# Substitutions in a minibinder against Nitrobacter vulgaris heme oxygenase

Target, heme oxygenase: MHTFAELIARGRARGSRSQGLRVRLREATATAHQSLDARIAASNLTSLACYRHFLEATAAALIPLEAALEDSNVNAVVEDWQERARTQAIRSDLARIGGQVLPLPSVKRLSHAETLGVLYVLEGSRLGARYLLRTVSASSDPMVVNATAYLGHGSVSLWQTFLAVLNRKSRIADEAGAVAGSIMAFNLFGMAFARL

Starting binder: MSDEEREREELDAKVRRILSSADGSEDAQIRKMDRLIQVILEHKDSPDGRFLLEPLQLYAEVYAQYYLDEDGFEEFRKLFDKYRKELEEELR

Predicted complex (target, then binder):
């Protein structure tokens, strides 16, 4: 019987080597990602108070980031942006649980490369949201289990279709700009969770 | 609260502890998945092993999607589907 490591290695052997921008983005943001994950993992998201704070912190960064994407013509990068935007979902969840929407300051207009970097972070967060949704859905608190529009948002394919876009852009992308956008996005989430 | 409910809650808590341990490196994440598979096999003679198949599928797909490109993930998924069927046959 194979180990999980062996199955991953076989998937890597099959994979394309044209994923340089994705790998660079992952490596450049690894520390910020780990730091944010550790902060969220320390919180008991099955409790209403902790879940409300999680959604409030998330919205504080998500809302200005999505506004900046829209101001920067994100539809030219991902044609299905309207299927990806989660601001309305998280506002709905916060309204349902009596949370406050206190966005961080607006983000400047993004270059095309910075837009890719911000999207990498936001679309990658869908993977973590699947974990968190399982945890939150097991809560005994009906207010928590009924406020999952953000965590449950979007089709399961959205990450993979975004990776296809990222792969096509990899040949001509300003990689430093994409890295800068991704680091800025993680920093906003870090600031938002530190406020709590 | 039945003894079965309590045992499942304890097992689920153990799984969350395995998955939330502090080392976030890629190798550590992969070892967490192998640890989860081992927990399932330790419970192969009870319904609790089968209970863990859903979280195993979820966590395996999330980790593989994060680390693999589209072709690699597609290959992983085919192999994992076969592996899960083999694992499921050992349960009960």
């Amino acid at each position: 019987m194979h180990t999980f490591a062996e199955l991953i290695a076989r998937g890597r052997a099959r994979g394309s080597r044209s994923q340089g921008l994705r790998v660079r983005l992952r490596e450049a943001t690894a520390t910020a990602h780990q730091s944010l994950d550790a902060r969220i993992a320390a919180s008991n998201l099955t409790s209403l108070a902790c879940y409300r704070h999680f959604l409030e912190a998330t919205a504080a960064a998500l809302i200005p980031l999505e506004a900046a994407l829209e101001d920067s013509n994100v539809n030219a990068v991902v044609e299905d942006w309207q299927e990806r935007a989660r601001t309305q979902a998280i506002r709905s969840d916060l309204a349902r649980i009596g949370g406050q929407v206190l966005p961080l300051p607006s983000v400047k207009r993004l270059s095309h490369a910075e837009t890719l970097g911000v999207l990498y972070v936001l679309e990658g967060s869908r993977l973590g949201a699947r974990y968190l949704l399982r945890t939150v859905s097991a809560s005994s608190d009906p207010m928590v289990v009924n406020a999952t529009a953000y965590l449950g948002h979007g089709s399961v394919s959205l990450w993979q279709t975004f990776l296809a876009v990222l792969n096509r852009k990899s040949r001509i992308a300003d990689e430093a700009g994409a890295v800068a956008g991704s680091i800025m996005a993680f920093n906003l989430f870090g600031m938002a969770f530190a406020r709590l | 609260m039945s003894d079965e409910e309590r045992e499942r809650e304890e097992l689920d808590a153990k799984v969350r502890r395995i998955l939330s341990s502090a080392d976030g490196s890629e190798d550590a994440q992969i070892r967490k998945m192998d640890r989860l598979i081992q927990v399932i096999l330790e419970h192969k003679d009870s319904p609790d092993g089968r209970f863990l198949l859903e979280p195993l599928q979820l966590y395996a797909e999330v980790y593989a999607q994060y680390y693999l490109d589209e072709d690699g993930f597609e290959e992983f998924r085919k192999l994992f589907d076969k592996y899960r069927k083999e694992l499921e046959e050992e349960l009960r």

All structures and outcomes here are computed, not measured, with each substitution judged by how a prediction model rates the interface.

## Aspartate in place of Leu58, asparagine in place of Gln65, serine in place of Glu75

In binder helix 3, Leu58 rests against target Arg130 and Arg134, while Gln65 touches target Leu127 and hydrogen-bonds to Arg22, Arg130 and Trp159. Glu75, in helix 4, meets target Arg14.

Computed binding falls sharply, and the starting design remains the running best. No reliable pose emerges. Shorter side chains may abandon these contacts, though their effects cannot be separated.

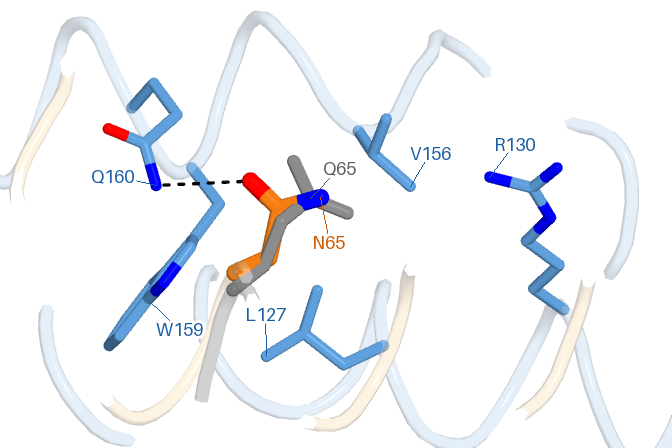
Asparagine in place of Gln65 near target Leu127, Arg130 and Trp159, with the old side chain gray, the new orange and the target blue. Here and below, any dashes link polar atoms that lie close in one sampled model; the text follows the consensus of the predictions, so the two can differ.

## Isoleucine in place of both Asp34 and Tyr63

Binder Asp34 (helix 2) and Tyr63 (helix 3) both touch target Phe4, and Asp34 hydrogen-bonds to its backbone.

The pair is predicted to weaken binding greatly and is dropped. The binder's placement becomes uncertain, perhaps because isoleucine supplies neither a side-chain hydrogen bond nor an aromatic ring.

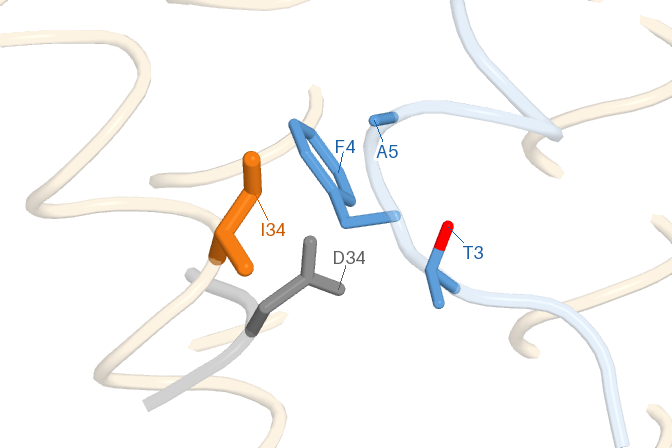
Isoleucine in place of Asp34, overlaid on the earlier pose beside target Phe4 and Ala5.

## Aspartate in place of Tyr66, serine in place of Gly72

Binder Tyr66, late in helix 3, lies against target Arg26, His33 and Leu127, hydrogen-bonding to His33. Gly72, in helix 4, grazes target Gly11 and Gly15.

This candidate comes out far behind in the prediction and is discarded. It has no dependable pose; aspartate probably cannot fill the ring's space, though serine may also contribute.

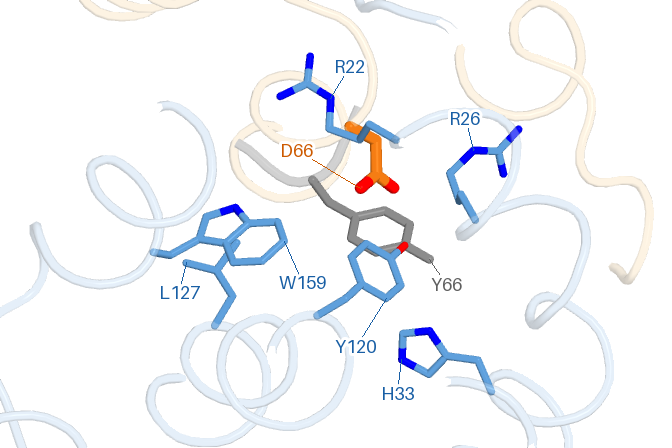
Aspartate in place of Tyr66 near target Arg26, His33 and Leu127.

## Methionine in place of Leu68

Binder loop residue Leu68 touches target Gly11 and Arg12, and its backbone hydrogen-bonds to target Arg22.

Computed binding goes up, making this the running best. Met68 keeps those contacts and adds target Ile8, suggesting that its longer, flexible chain reaches more nonpolar surface.

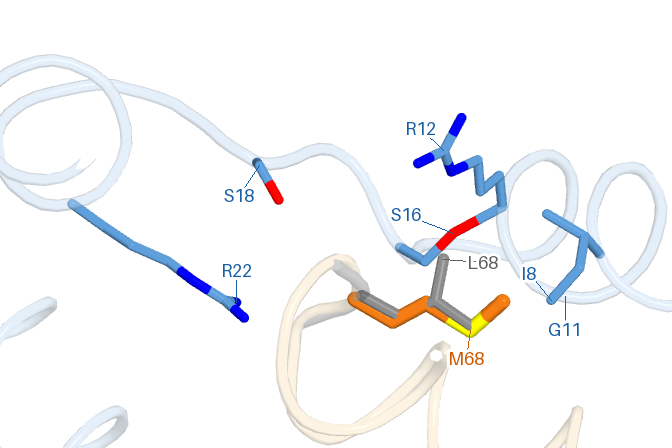
Methionine in place of Leu68 near target Ile8, Gly11 and Arg12.

## Histidine in place of Tyr67, alanine in place of Leu87

Binder Tyr67 ends helix 3 against target Arg26; Leu87, in helix 4, only brushes target Met1.

Predicted binding weakens greatly, so neither is kept. With no trustworthy pose, poorer packing of the smaller ring against the arginine is only a possible explanation.

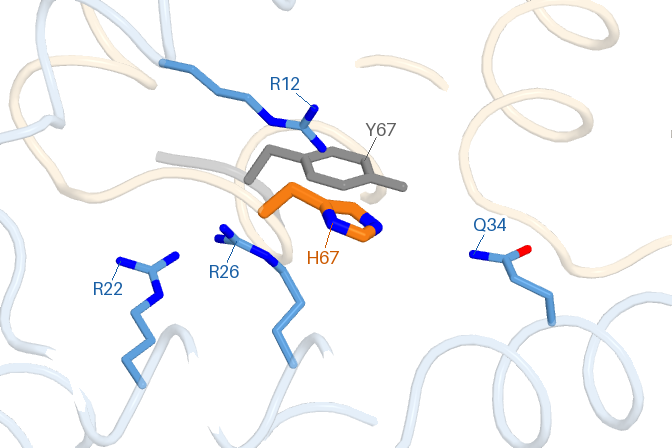
Histidine in place of Tyr67 near target Arg22 and Arg26.

## Asparagine in place of Asp48, leucine in place of both Pro55 and Met68

In binder helix 3, Asp48 has no steady partner and Pro55 touches target Arg134. Met68 covers target Ile8, Gly11 and Arg12.

The trio comes out ahead in the prediction and is carried forward. Asn48 stays uninvolved, Leu55 still meets Arg134, and the restored Leu68 retains methionine's contacts. Removing proline may steady the helix, but that change is not tested alone.

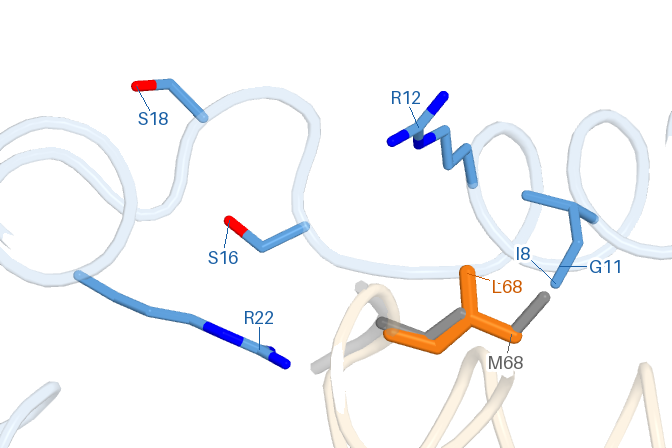
Leucine in place of Met68 near target Ile8, Gly11 and Arg12.

## Asparagine in place of Val62, glutamine in place of Glu70

Binder Val62, in helix 3, contacts target Leu127, Arg130 and Tyr131. The backbone of Glu70, in helix 4, hydrogen-bonds to target Gln160.

Computed binding is essentially unchanged, and the running best stands. Asn62 keeps only Leu127, and Gln70 scarcely reaches Gln160. New contacts from binder helix 1 may offset these losses.

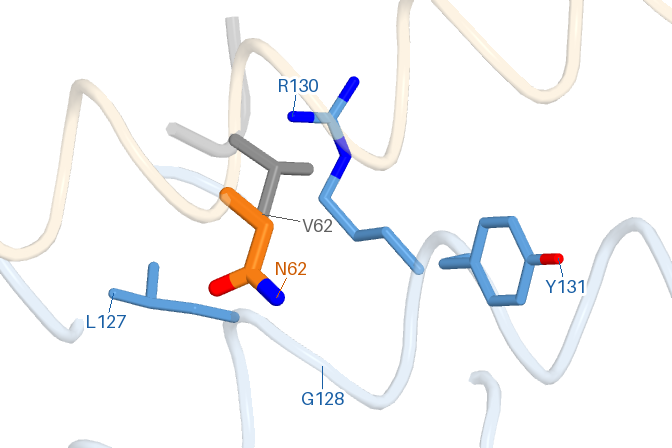
Asparagine in place of Val62 near target Leu127, Arg130 and Tyr131.

## Asparagine in place of Tyr66

Binder Tyr66 sits among target Arg26, His33 and Leu127, with a hydrogen bond to His33.

This substitution alone is predicted to weaken binding severely and is rejected. No convincing pose remains. As with aspartate, a small polar group seems a poor replacement for the ring's reach and surface.

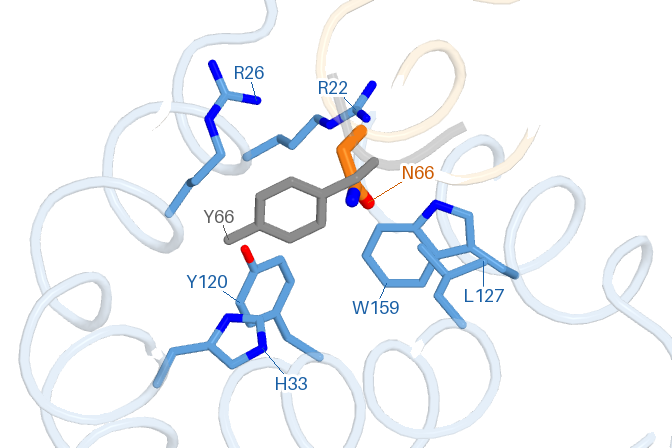
Asparagine in place of Tyr66, overlaid on the earlier pose beside target Arg26, His33 and Leu127.

## Serine in place of Val62, leucine in place of Tyr67

Binder Val62 lies against target Leu127, Arg130 and Tyr131, and binder Tyr67 against target Arg26.

The candidate falls far behind in the prediction and is set aside. It cannot be placed reliably. Leucine may forfeit the attraction between an aromatic face and arginine, although two residues change together.

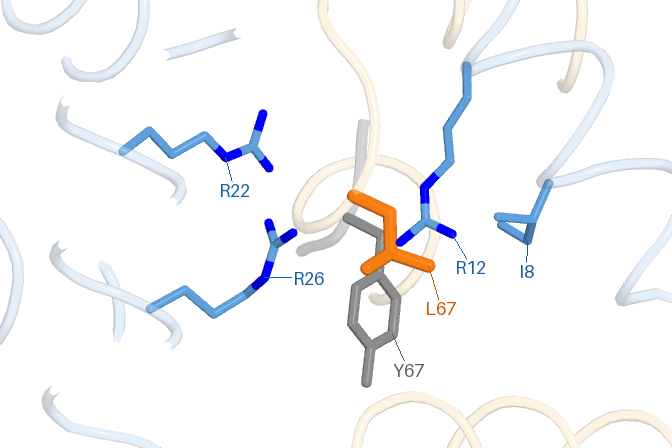
Leucine in place of Tyr67, overlaid on the earlier pose beside target Arg22 and Arg26.

## Serine in place of Val62, phenylalanine in place of Leu79

Binder Val62 has the same three partners, while Leu79, in helix 4, touches target Leu7 and Arg10.

Computed binding rises, and both substitutions enter the running best. Ser62 retains only Leu127 and Phe79 only Arg10, but binder helix 1 gains target Ser43, Asn44 and Tyr131, possibly explaining the rise. Serine's acceptability here points to Leu67 as the previous candidate's likelier problem.

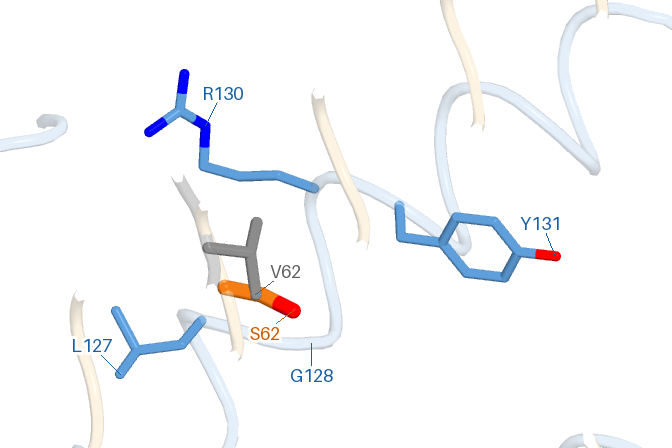
Serine in place of Val62 near target Leu127, Arg130 and Tyr131.

## Lysine in place of Phe51, aspartate in place of Glu61

In binder helix 3, Phe51 covers target Arg134 and Ala138, and Glu61 grazes target Arg130.

The pair is predicted to weaken binding and is not kept. Neither new residue holds a steady contact. Lysine plausibly gives up ring packing while bringing positive charge near an arginine.

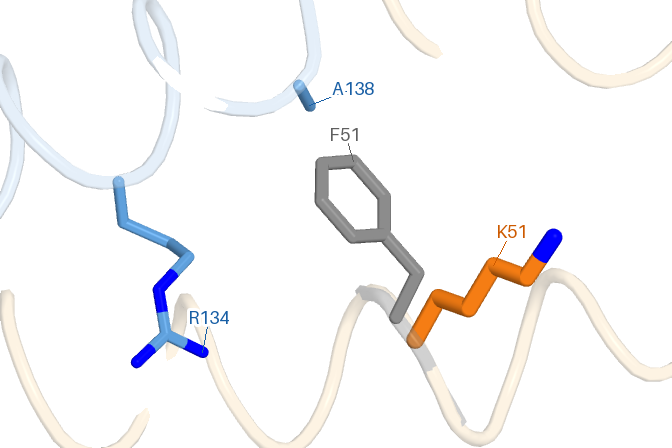
Lysine in place of Phe51 near target Arg134 and Ala138.

## Tyrosine in place of Phe80

Binder Phe80, in helix 4, rests on target Leu7.

Computed binding goes down, so phenylalanine stays. Tyr80 still touches Leu7; its hydroxyl may be poorly accommodated beside this nonpolar partner.

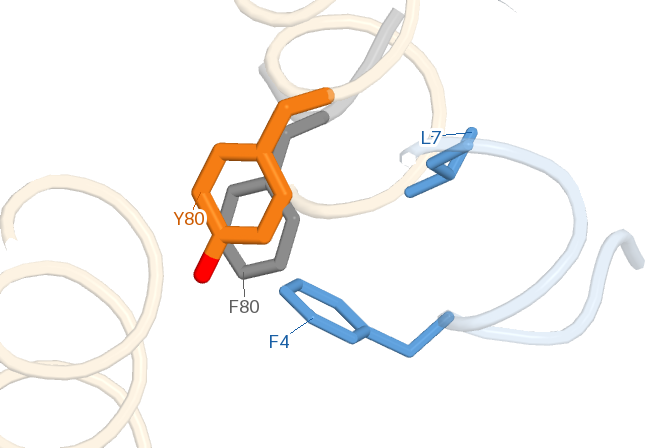
Tyrosine in place of Phe80 near target Phe4 and Leu7.

## Arginine in place of Glu26

Binder Glu26, in helix 2, forms a salt bridge with target Arg12.

The prediction puts this candidate far behind, and glutamate is retained. No reliable pose survives, probably because the charge reversal turns attraction into repulsion.

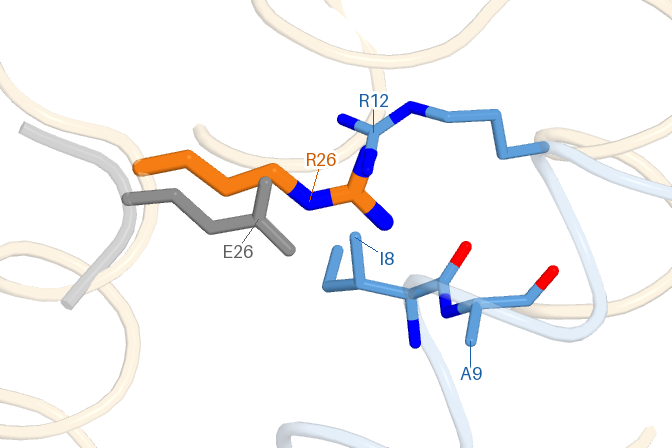
Arginine in place of Glu26, overlaid on the earlier pose beside target Arg12.

## Threonine in place of Tyr63, glutamine in place of Tyr67, arginine in place of Glu70

Binder Tyr63 contacts target Ile8, Tyr67 meets target Arg26, and Glu70 brushes target Gln160.

Computed binding drops steeply, and all three are discarded. The pose is uncertain. Losing two rings could explain this, as could adding positive charge near an arginine-rich surface.

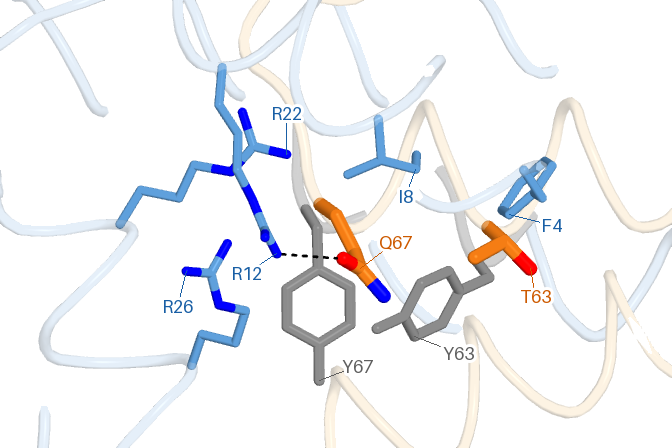
Glutamine in place of Tyr67 and threonine in place of Tyr63 near target Ile8 and Arg26.

## Phenylalanine in place of Tyr83

Binder Tyr83, in helix 4, lies against target Met1 and Leu7.

Removing its hydroxyl is predicted to weaken binding greatly, so tyrosine stays. Phe83 keeps both partners and adds target His2, leaving the result unexplained by the contacts.

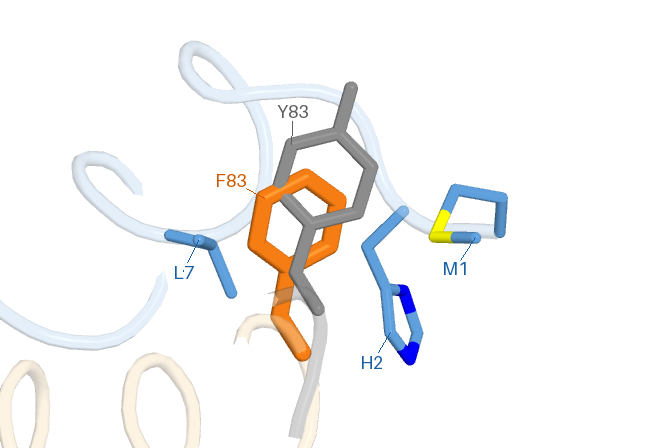
Phenylalanine in place of Tyr83 near target Met1, His2 and Leu7.

## Tyrosine in place of Leu68

In the binder loop, Leu68 touches target Gly11 and Arg12, with a backbone hydrogen bond to target Arg22.

Tyrosine is predicted to strengthen binding and joins the running best. It preserves the backbone bond but lies against target Arg17, which also gains a salt bridge with binder Glu26. The ring may help position that arginine.

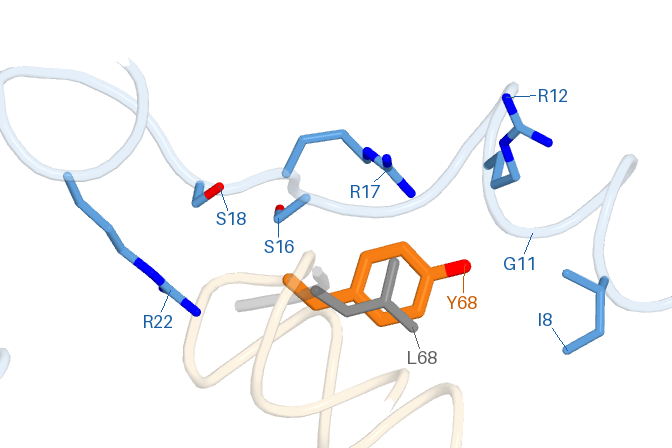
Tyrosine in place of Leu68 near target Arg12, Arg17 and Arg22.

## Valine in place of Ile30, leucine in place of Phe51, aspartate in place of Glu54

Binder Ile30, in helix 2, touches target Ala5, Ile8 and Arg12. In helix 3, Phe51 covers target Arg134 and Ala138, and Glu54 forms a salt bridge with that arginine.

The candidate comes out behind in the prediction and is dropped. Val30 loses Arg12 and Leu51 has no steady contact, while Asp54 keeps the bridge. Reduced packing is a plausible cause.

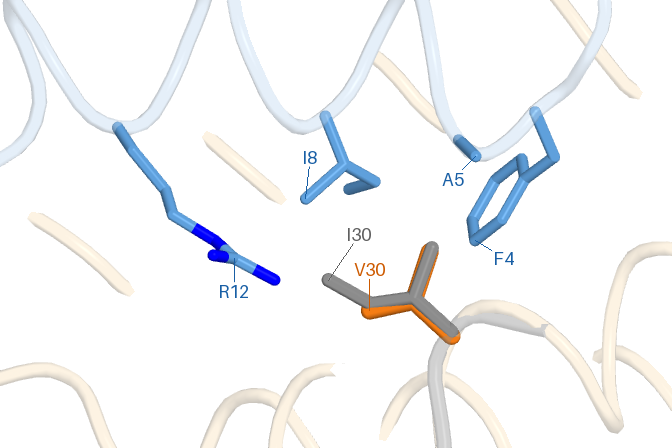
Valine in place of Ile30 near target Ala5, Ile8 and Arg12.

## The final design and what the target favors

The overall best carries Asn48, Leu55, Ser62, Tyr68 and Phe79, and its computed binding is far above the start's.

Final binder: MSDEEREREELDAKVRRILSSADGSEDAQIRKMDRLIQVILEHKDSPNGRFLLELLQLYAESYAQYYYDEDGFEEFRKFFDKYRKELEEELR

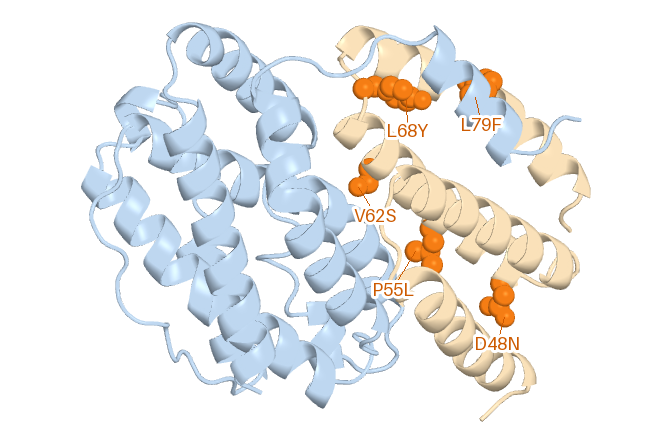
The final complex, with the target pale blue, the binder pale orange and side chains that differ from the start as orange spheres.

The predictions favor meeting this target's arginines with rings and acids. Binder Tyr66 and Tyr67 lie against target Arg26, Tyr68 against target Arg17, and Phe51 against target Arg134. Binder Glu26 pairs with target Arg12 and Arg17, while Glu54 and Glu61 pair with target Arg134 and Arg130, respectively. Single substitutions support Tyr66, Tyr68 and Glu26; evidence for the rest is less direct.

They also favor bulky, largely nonpolar cover for target Phe4, Leu7 and Ile8, from binder Ile30, Phe76, Phe79, Phe80 and Tyr83. Binder leucines at 55 and 58 cover target Tyr131 and Arg134, while position 62 can be small and polar.

The predictions argue against positive charge at binder position 26, small polar residues at 66, and exchanging phenylalanine and tyrosine at 80 or 83. More tentatively, they disfavor replacing Phe51, Tyr63 or Tyr67.